Mutating an antibody Fv against a DUF3788 family protein

The target was a DUF3788 family protein from Bacteroidota: MKEEALKQLLRDPEQEPTEDLLRTVLSDSIFEVMKAVEQSFVSAGIDFEWRYYKDGKAWLGKATFKKKTMVWISAWEKCITAGFYFTEKTRSGVLDLSFSEEAKSTFADAKPIGKVIPLILEIKDKASLQDFNILLNHKMNLR

The starting Fv, with VH and VL each numbered sequentially, was: VH: EVQLQQSGPELVKPGASVKISCKASGYFYFFPVMNWMKQSPEKSLEWIGEIDLFTGETTDNQKFKAKATLTVDKSSSTAYMQLKSLTSEDSAVYYCARIMGGYWGQGTSVTVSS VL: DIVLTQSPASLAVSLGQRATISCRASESILTSNGNELQWYQQKPGQPPKVLIYAADELASGVPARFSGSGSGTDFSLNIHPVEEDDIAMYFCQQSSIDPETFGGGTKLEIK

The two are predicted to dock like this:
Amino acid sequence: MKEEALKQLLRDPEQEPTEDLLRTVLSDSIFEVMKAVEQSFVSAGIDFEWRYYKDGKAWLGKATFKKKTMVWISAWEKCITAGFYFTEKTRSGVLDLSFSEEAKSTFADAKPIGKVIPLILEIKDKASLQDFNILLNHKMNLR
Amino acid sequence: EVQLQQSGPELVKPGASVKISCKASGYFYFFPVMNWMKQSPEKSLEWIGEIDLFTGETTDNQKFKAKATLTVDKSSSTAYMQLKSLTSEDSAVYYCARIMGGYWGQGTSVTVSS
Amino acid sequence: DIVLTQSPASLAVSLGQRATISCRASESILTSNGNELQWYQQKPGQPPKVLIYAADELASGVPARFSGSGSGTDFSLNIHPVEEDDIAMYFCQQSSIDPETFGGGTKLEIK
């Protein structure tokens, strides 16, 4: 799945992802994407924290609303990646949403991981940030 | 429901080698690490080491470094553990596991008998 | 290596009562990444099932009657109220400091 051109960032357990570190390791455009993602969490009352995960070999962002995980965030050289996890019960509701057809097609073909179905979104520009916000809002409203 | 499928039981003689497989069902984008554990009847679980399914990079428990070699076939998302120079002390159930989400294989029993 | 010592080794508890299992680390496992201490339940013939991550975070799908607490060297798993389905072996595990290590286990029975 991972493309050779993509390089994951934030892989040093001793370097906590502060705003200063993020500005240092991300390009200007991807840094602005990350700030926009964080602002979406603040605006929605979503708790967001970076934590180093040994099984991920990286600092990952975990966004939580009312004790439920909304989305996982990782930093990459050319994008911010958001991971949403759905179930077979909620899959069709996601496909009904108005976001990019490419992302929908990828999700429609996604292989289940046990009882969950991943939607992995690469966020790198205004269009993909809009898709992120549509998916985040939908995830927040699932029971 | 089993998300990690391990190869079947092994009955082997002392001094032999065995190679256990663990096939991941689906792909865990954020958590590429596969862990290996040993559970003998008289002992607790022991961590053997880990392998990154994407890069093939390993971290080994020094206790098992001479005994176990971890590899991965990236195209099939299948991790392998080779145990060599087997003795009766290697008789155990071996598990692969991915911690995020709590996924464990069903276990592979290895019995070393003369 | 970090040695995890569980107590008691065996515990019999009446239905509806509280079971408390202790896990003590030979040295602090608190790092910049926190206390990476997990609790597992294992029934005969089955792989372990995670109950608690990071000392006190309840795993998805695990009943709220399970809870974890502790920091540094002293950790506890609490089950209240105990139900018949809880008959199993329980293990703590630390992943803060390599090599990862497990406790010796605690057998929970209903009396």

All structures and binding effects here came from calculation, not experiment.

Step 1. The mutations were VH Tyr29 to Phe and VH Phe54 to Trp. Tyr29, in CDR-H1, lay against target Trp76, Thr81 and Ile120 and hydrogen-bonded to Thr81; Phe54, in CDR-H2, had no stable contact. Predicted affinity increased, making this the current lead. Phe29 kept the same neighbors without the hydrogen bond, suggesting that this largely nonpolar patch did not need the hydroxyl. Trp54 found no steady partner, though it may have contributed.

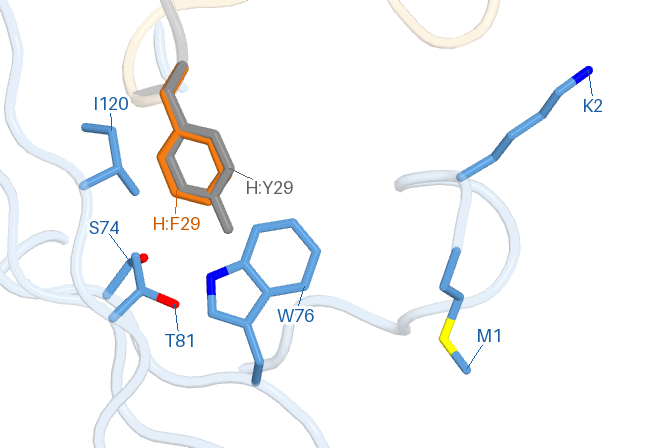
VH Tyr29 to Phe, with the old side chain gray, the new one orange, and target residues including Trp76, Thr81 and Ile120 blue. The close-ups each come from a single predicted structure, whose polar contacts are dashed; only those that persist from model to model count as bonds in the text.

Step 2. VH Gly101 to Met, in CDR-H3, came with VL Glu36 to Pro, in CDR-L1. The glycine grazed target Asp55, and the glutamate formed a salt bridge with target Arg51. The calculation favored the pair, and both were carried forward. Neither new residue made a stable contact, but VL Asn33 reached target Trp59, and VH Glu50 no longer sat close to target Asp55. Relief of that like-charge repulsion may have outweighed the lost bridge.

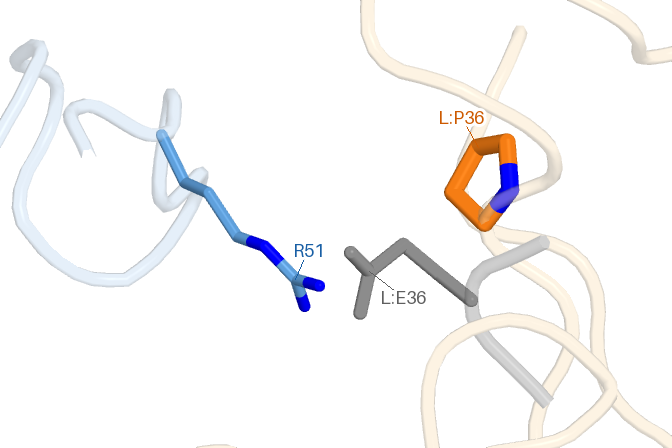
VL Glu36 to Pro, beside target Arg51.

Step 3. Next came VH Phe30 to Pro and VH Met100 to Phe. Phe30 rested on target Leu60, Trp72, Ser74, Gly83 and Tyr85; Met100 touched target Tyr53 and Asp55, hydrogen-bonding to the latter through its backbone. Predicted affinity decreased. Phe100 preserved the methionine's contacts, but Pro30 reached only Leu60 and Trp72, and VH Phe29 lost target Trp76. Poorer coverage of the target's strands was the likely cause.

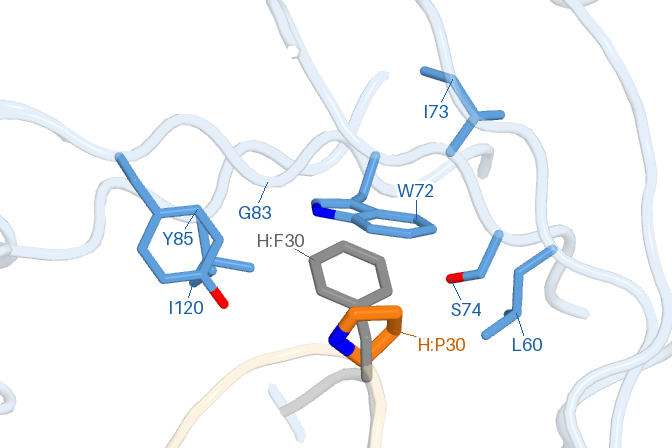
VH Phe30 to Pro, near target Leu60, Trp72 and Tyr85.

Step 4. VH Phe30 to Pro was paired with VL Ile97 to Val, changing the same strand-facing ring and a CDR-L3 residue with no steady contact. The calculation disfavored this variant. Pro30 again held only target Leu60 and Trp72, and Val97 stayed unengaged. VH Phe29 left target Trp76 for Trp72, Ser74 and Gly83, apparently filling the vacancy at the expense of its own site.

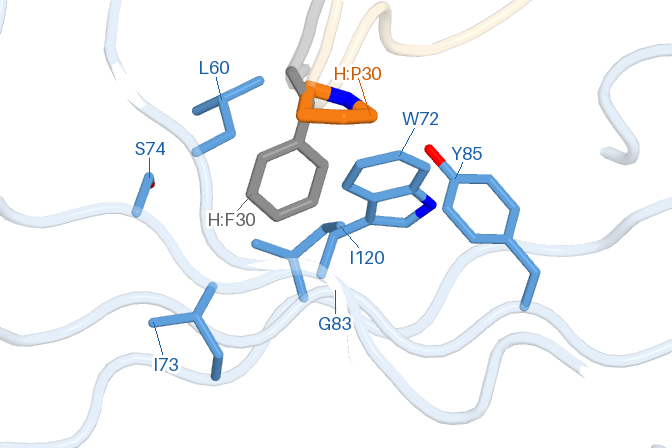
VH Phe30 to Pro, with target Trp72, Ser74 and Gly83.

Step 5. This step combined VH Pro32 to Leu and VH Glu57 to Trp. The proline sat against target Gly56, and the glutamate, in CDR-H2, brushed target Lys57. Predicted affinity decreased sharply. No reliable complex emerged, so contacts could not explain why, although losing the rigid proline might have reshaped CDR-H1.

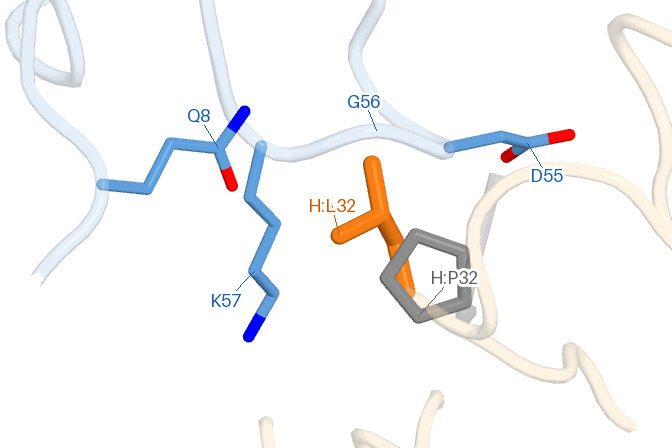
VH Pro32 to Leu, overlaid on the current lead's pose near target Asp55, Gly56 and Lys57.

Step 6. VH Phe29 to Tyr accompanied VH Met100 to Lys. Phe29 contacted target Trp76, Thr81 and Ile120, and Met100 lay against target Tyr53 and Asp55. The pair was strongly disfavored by the calculation, and its binding geometry was uncertain. Since the starting design had accommodated Tyr29, suspicion fell on the lysine, whose charge might be costly to bury even near an aspartate.

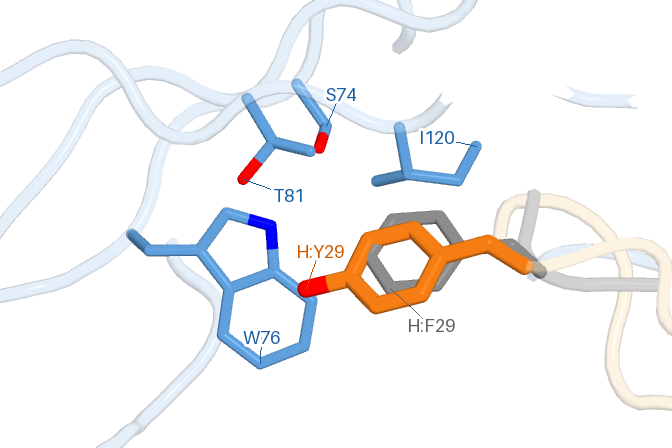
VH Phe29 to Tyr, near target Trp76, Thr81 and Ile120.

Step 7. The mutations were VH Phe30 to Val and VH Ile99 to Asn. Phe30 covered the patch around target Trp72, while the backbone of Ile99 hydrogen-bonded to target Asp55. A large decrease in predicted affinity followed, with no dependable structure to inspect. Valine may have been too short for the patch, and asparagine may have unsettled CDR-H3.

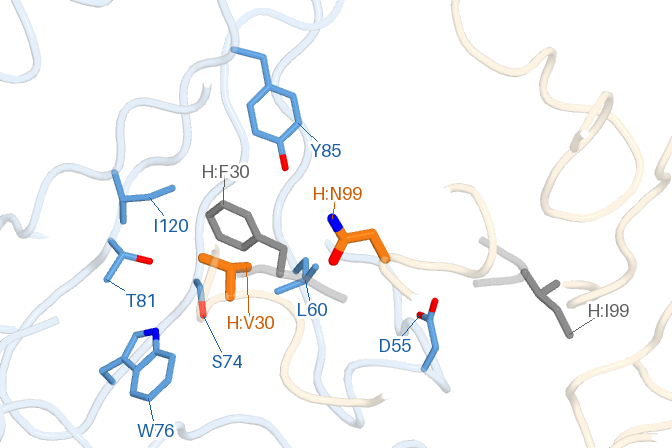
VH Phe30 to Val and VH Ile99 to Asn, with target Asp55, Leu60 and Tyr85.

Step 8. VH Phe29 to Trp was tried with VH Phe31 to Gly. Phe29 occupied the site by target Trp76, and Phe31 touched target Tyr53, Asp55, Leu60 and Trp72. The calculation heavily disfavored the variant and could not place it with confidence. Glycine's missing ring and added flexibility offered a plausible explanation, but crowding by tryptophan was also possible.

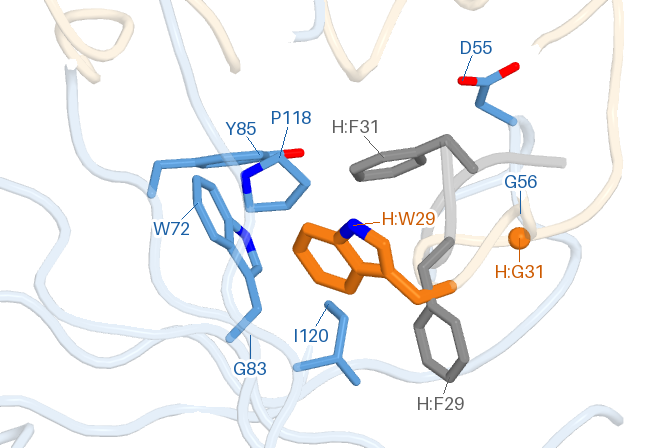
VH Phe29 to Trp and VH Phe31 to Gly, with target Asp55, Trp72 and Ile120.

Step 9. VH Ile99 to Val and VH Met100 to Phe altered adjacent CDR-H3 residues. Both old backbones hydrogen-bonded to target Asp55, and Met100 also leaned on it and on target Tyr53. Predicted affinity increased, and the variant became the current lead. The backbone bonds survived, while Phe100 packed against Tyr53 alone and VL Asn33 lost target Trp59. Ring-to-ring packing may have helped, though valine's share could not be separated.

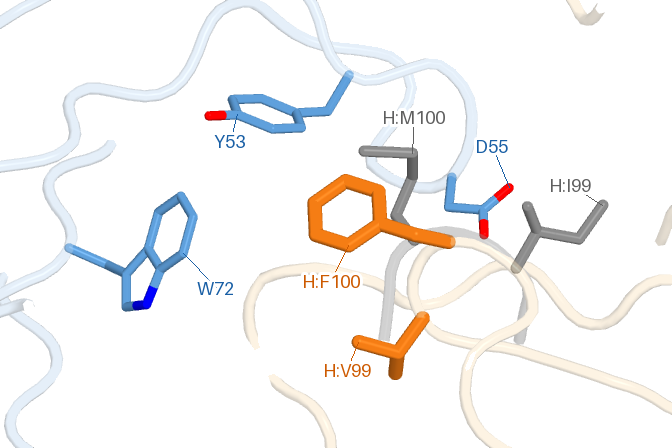
VH Ile99 to Val and VH Met100 to Phe, near target Tyr53, Asp55 and Trp72.

Step 10. VH Phe30 to Gln came with VL Ala55 to Thr. Phe30 now spanned target Leu60, Trp72, Ile73, Ser74, Thr81, Ala82 and Gly83; Ala55, in CDR-L2, had no stable partner. Predicted affinity decreased steeply. Gln30 kept Leu60 and Trp72 and hydrogen-bonded to target Tyr85, while Thr55 remained unengaged. The polar bond apparently could not replace the ring's broad packing.

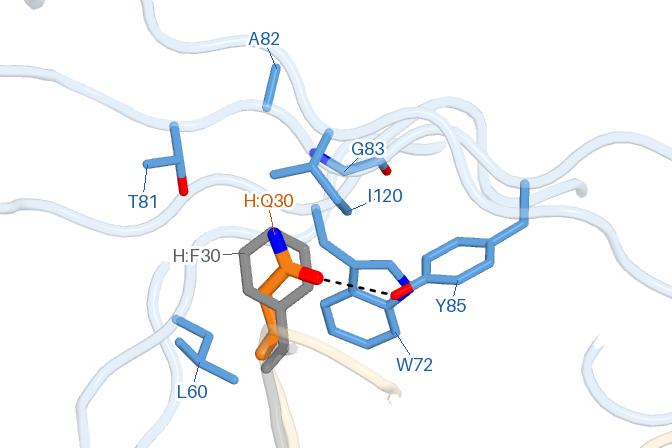
VH Phe30 to Gln, near target Leu60, Trp72 and Tyr85.

Step 11. VH Phe30 to Pro and VH Pro32 to Arg replaced the ring on the target's strands and the proline against target Gly56. This combination was strongly disfavored by the calculation. Without a trustworthy pose the cause stayed open, but lost packing and a distorted CDR-H1 would fit the earlier results at these positions.

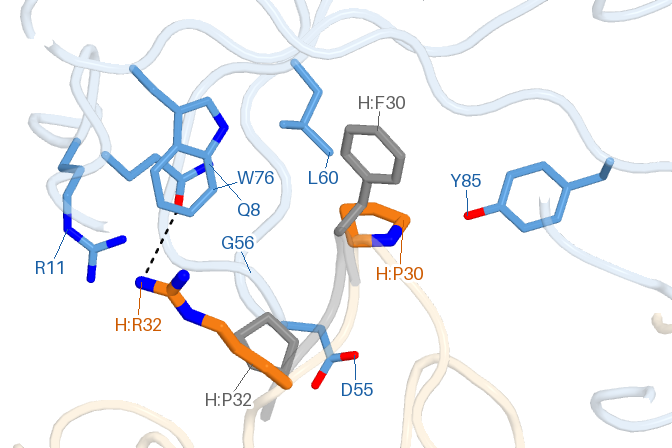
VH Phe30 to Pro and VH Pro32 to Arg, with target Asp55, Gly56 and Leu60.

Step 12. VH Phe30 to Gln was combined with VH Val99 to Phe. Phe30 lay across the strands, and the Val99 backbone bonded to target Asp55. Predicted affinity decreased. Gln30 repeated its contacts from step 10, and Phe99 kept the backbone bond. VH Phe100 gained packing against target Asp55, as did VL Asn33 against target Trp59, perhaps partly offsetting the missing ring.

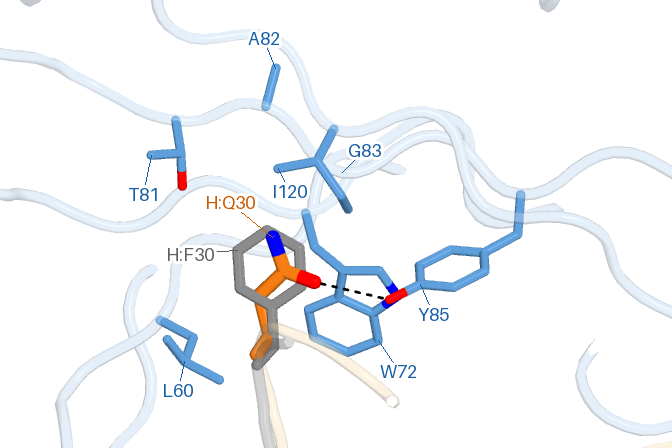
VH Phe30 to Gln, with target Leu60, Trp72, Gly83 and Tyr85.

Step 13. This step paired VH Phe30 to Gln with VL Thr31 to Tyr. Phe30 covered target Trp72 and its surroundings; Thr31, in CDR-L1, had no lasting contact. The calculation disfavored the pair. Gln30 touched target Trp72 and hydrogen-bonded to its backbone and to Ser74. Tyr31 reached target Pro13 and Tyr52, but VL Asn33 lost its packing and hydrogen bond with Tyr52, so the tyrosine seemed mostly to trade one interaction for another.

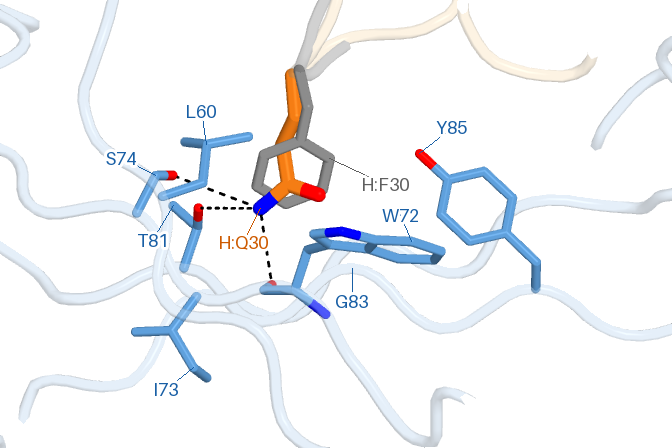
VH Phe30 to Gln, near target Trp72, Ile73 and Ser74.

Step 14. The mutations were VH Phe100 to Tyr and VL Ser95 to Val. Phe100 met target Tyr53 and bonded through its backbone to Asp55; Ser95, in CDR-L3, skimmed target Lys54. The result was a decrease in predicted affinity. Tyr100 kept those interactions and added packing against Asp55, and Val95 still skimmed Lys54, so the contacts did not explain the loss.

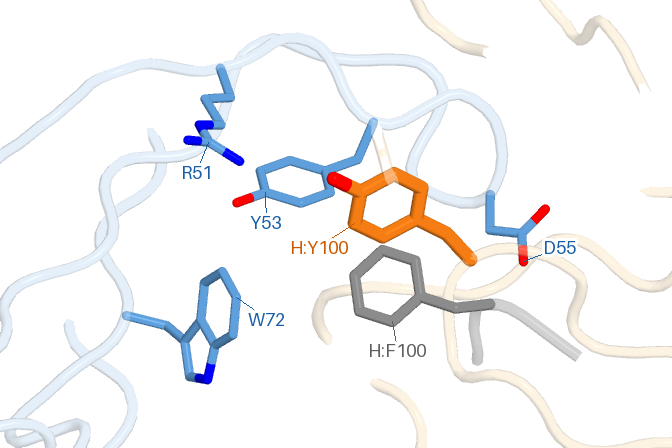
VH Phe100 to Tyr, near target Arg51, Tyr53, Asp55 and Trp72.

Step 15. VH Phe30 to Gln was tried with VL Ser60 to Val. Phe30 packed broadly on the strands, whereas Ser60 had no steady contact. Predicted affinity decreased greatly. Gln30 touched only target Trp72 and Tyr85, hydrogen-bonding to the latter, Val60 found no partner, and VL Asn33 lost its packing against target Tyr52. The absent ring was again the likeliest cause.

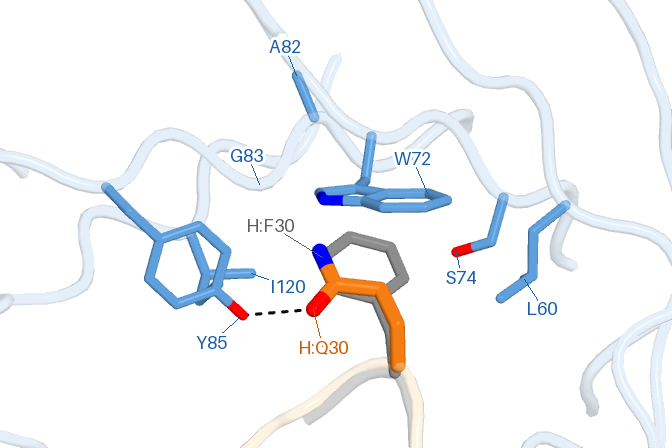
VH Phe30 to Gln, with target Leu60, Trp72, Ser74 and Tyr85.

The best design came from step 9 and was strongly favored by the calculation over the start. It carried VH Tyr29 to Phe, Phe54 to Trp, Ile99 to Val, Met100 to Phe and Gly101 to Met, plus VL Glu36 to Pro: VH: EVQLQQSGPELVKPGASVKISCKASGYFFFFPVMNWMKQSPEKSLEWIGEIDLWTGETTDNQKFKAKATLTVDKSSSTAYMQLKSLTSEDSAVYYCARVFMGYWGQGTSVTVSS VL: DIVLTQSPASLAVSLGQRATISCRASESILTSNGNPLQWYQQKPGQPPKVLIYAADELASGVPARFSGSGSGTDFSLNIHPVEEDDIAMYFCQQSSIDPETFGGGTKLEIK

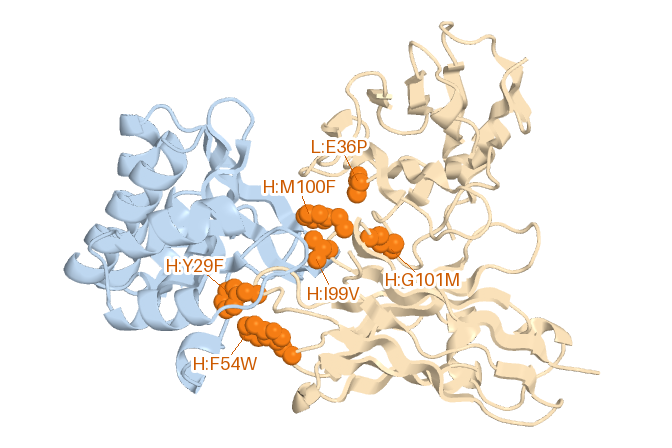
The final complex, with the target pale blue, the Fv pale orange and side chains that differ from the start as orange spheres.

Overall, the predictions favored aromatic rings on the target's strands: VH Phe29 by Trp76, Phe30 across Leu60, Trp72 and Gly83, and Phe31 and Phe100 against Tyr53. In the confidently modelled final complex, VH Phe28 also met target Ile113, and VH Trp54 reached target Met1.

The favored design also matched the target's polar groups. Target Asp55 hydrogen-bonded with VH Asn35 and the backbones of VH Val33, Val99, Phe100 and Met101, while VL Asn33 held target Tyr52. Acidic side chains formed salt bridges: VH Glu50 with target Lys54 and Lys57, VL Asp98 and Glu100 with Lys54, and VL Glu57 with Arg51.

Because mutations came in pairs, single-residue lessons remained inferences. The predictions argued most consistently against smaller or polar replacements for VH Phe30, even those adding hydrogen bonds. More tentatively, they disfavored losing VH Phe31 or Pro32, or placing Asn at VH 99 or Lys or Tyr at VH 100.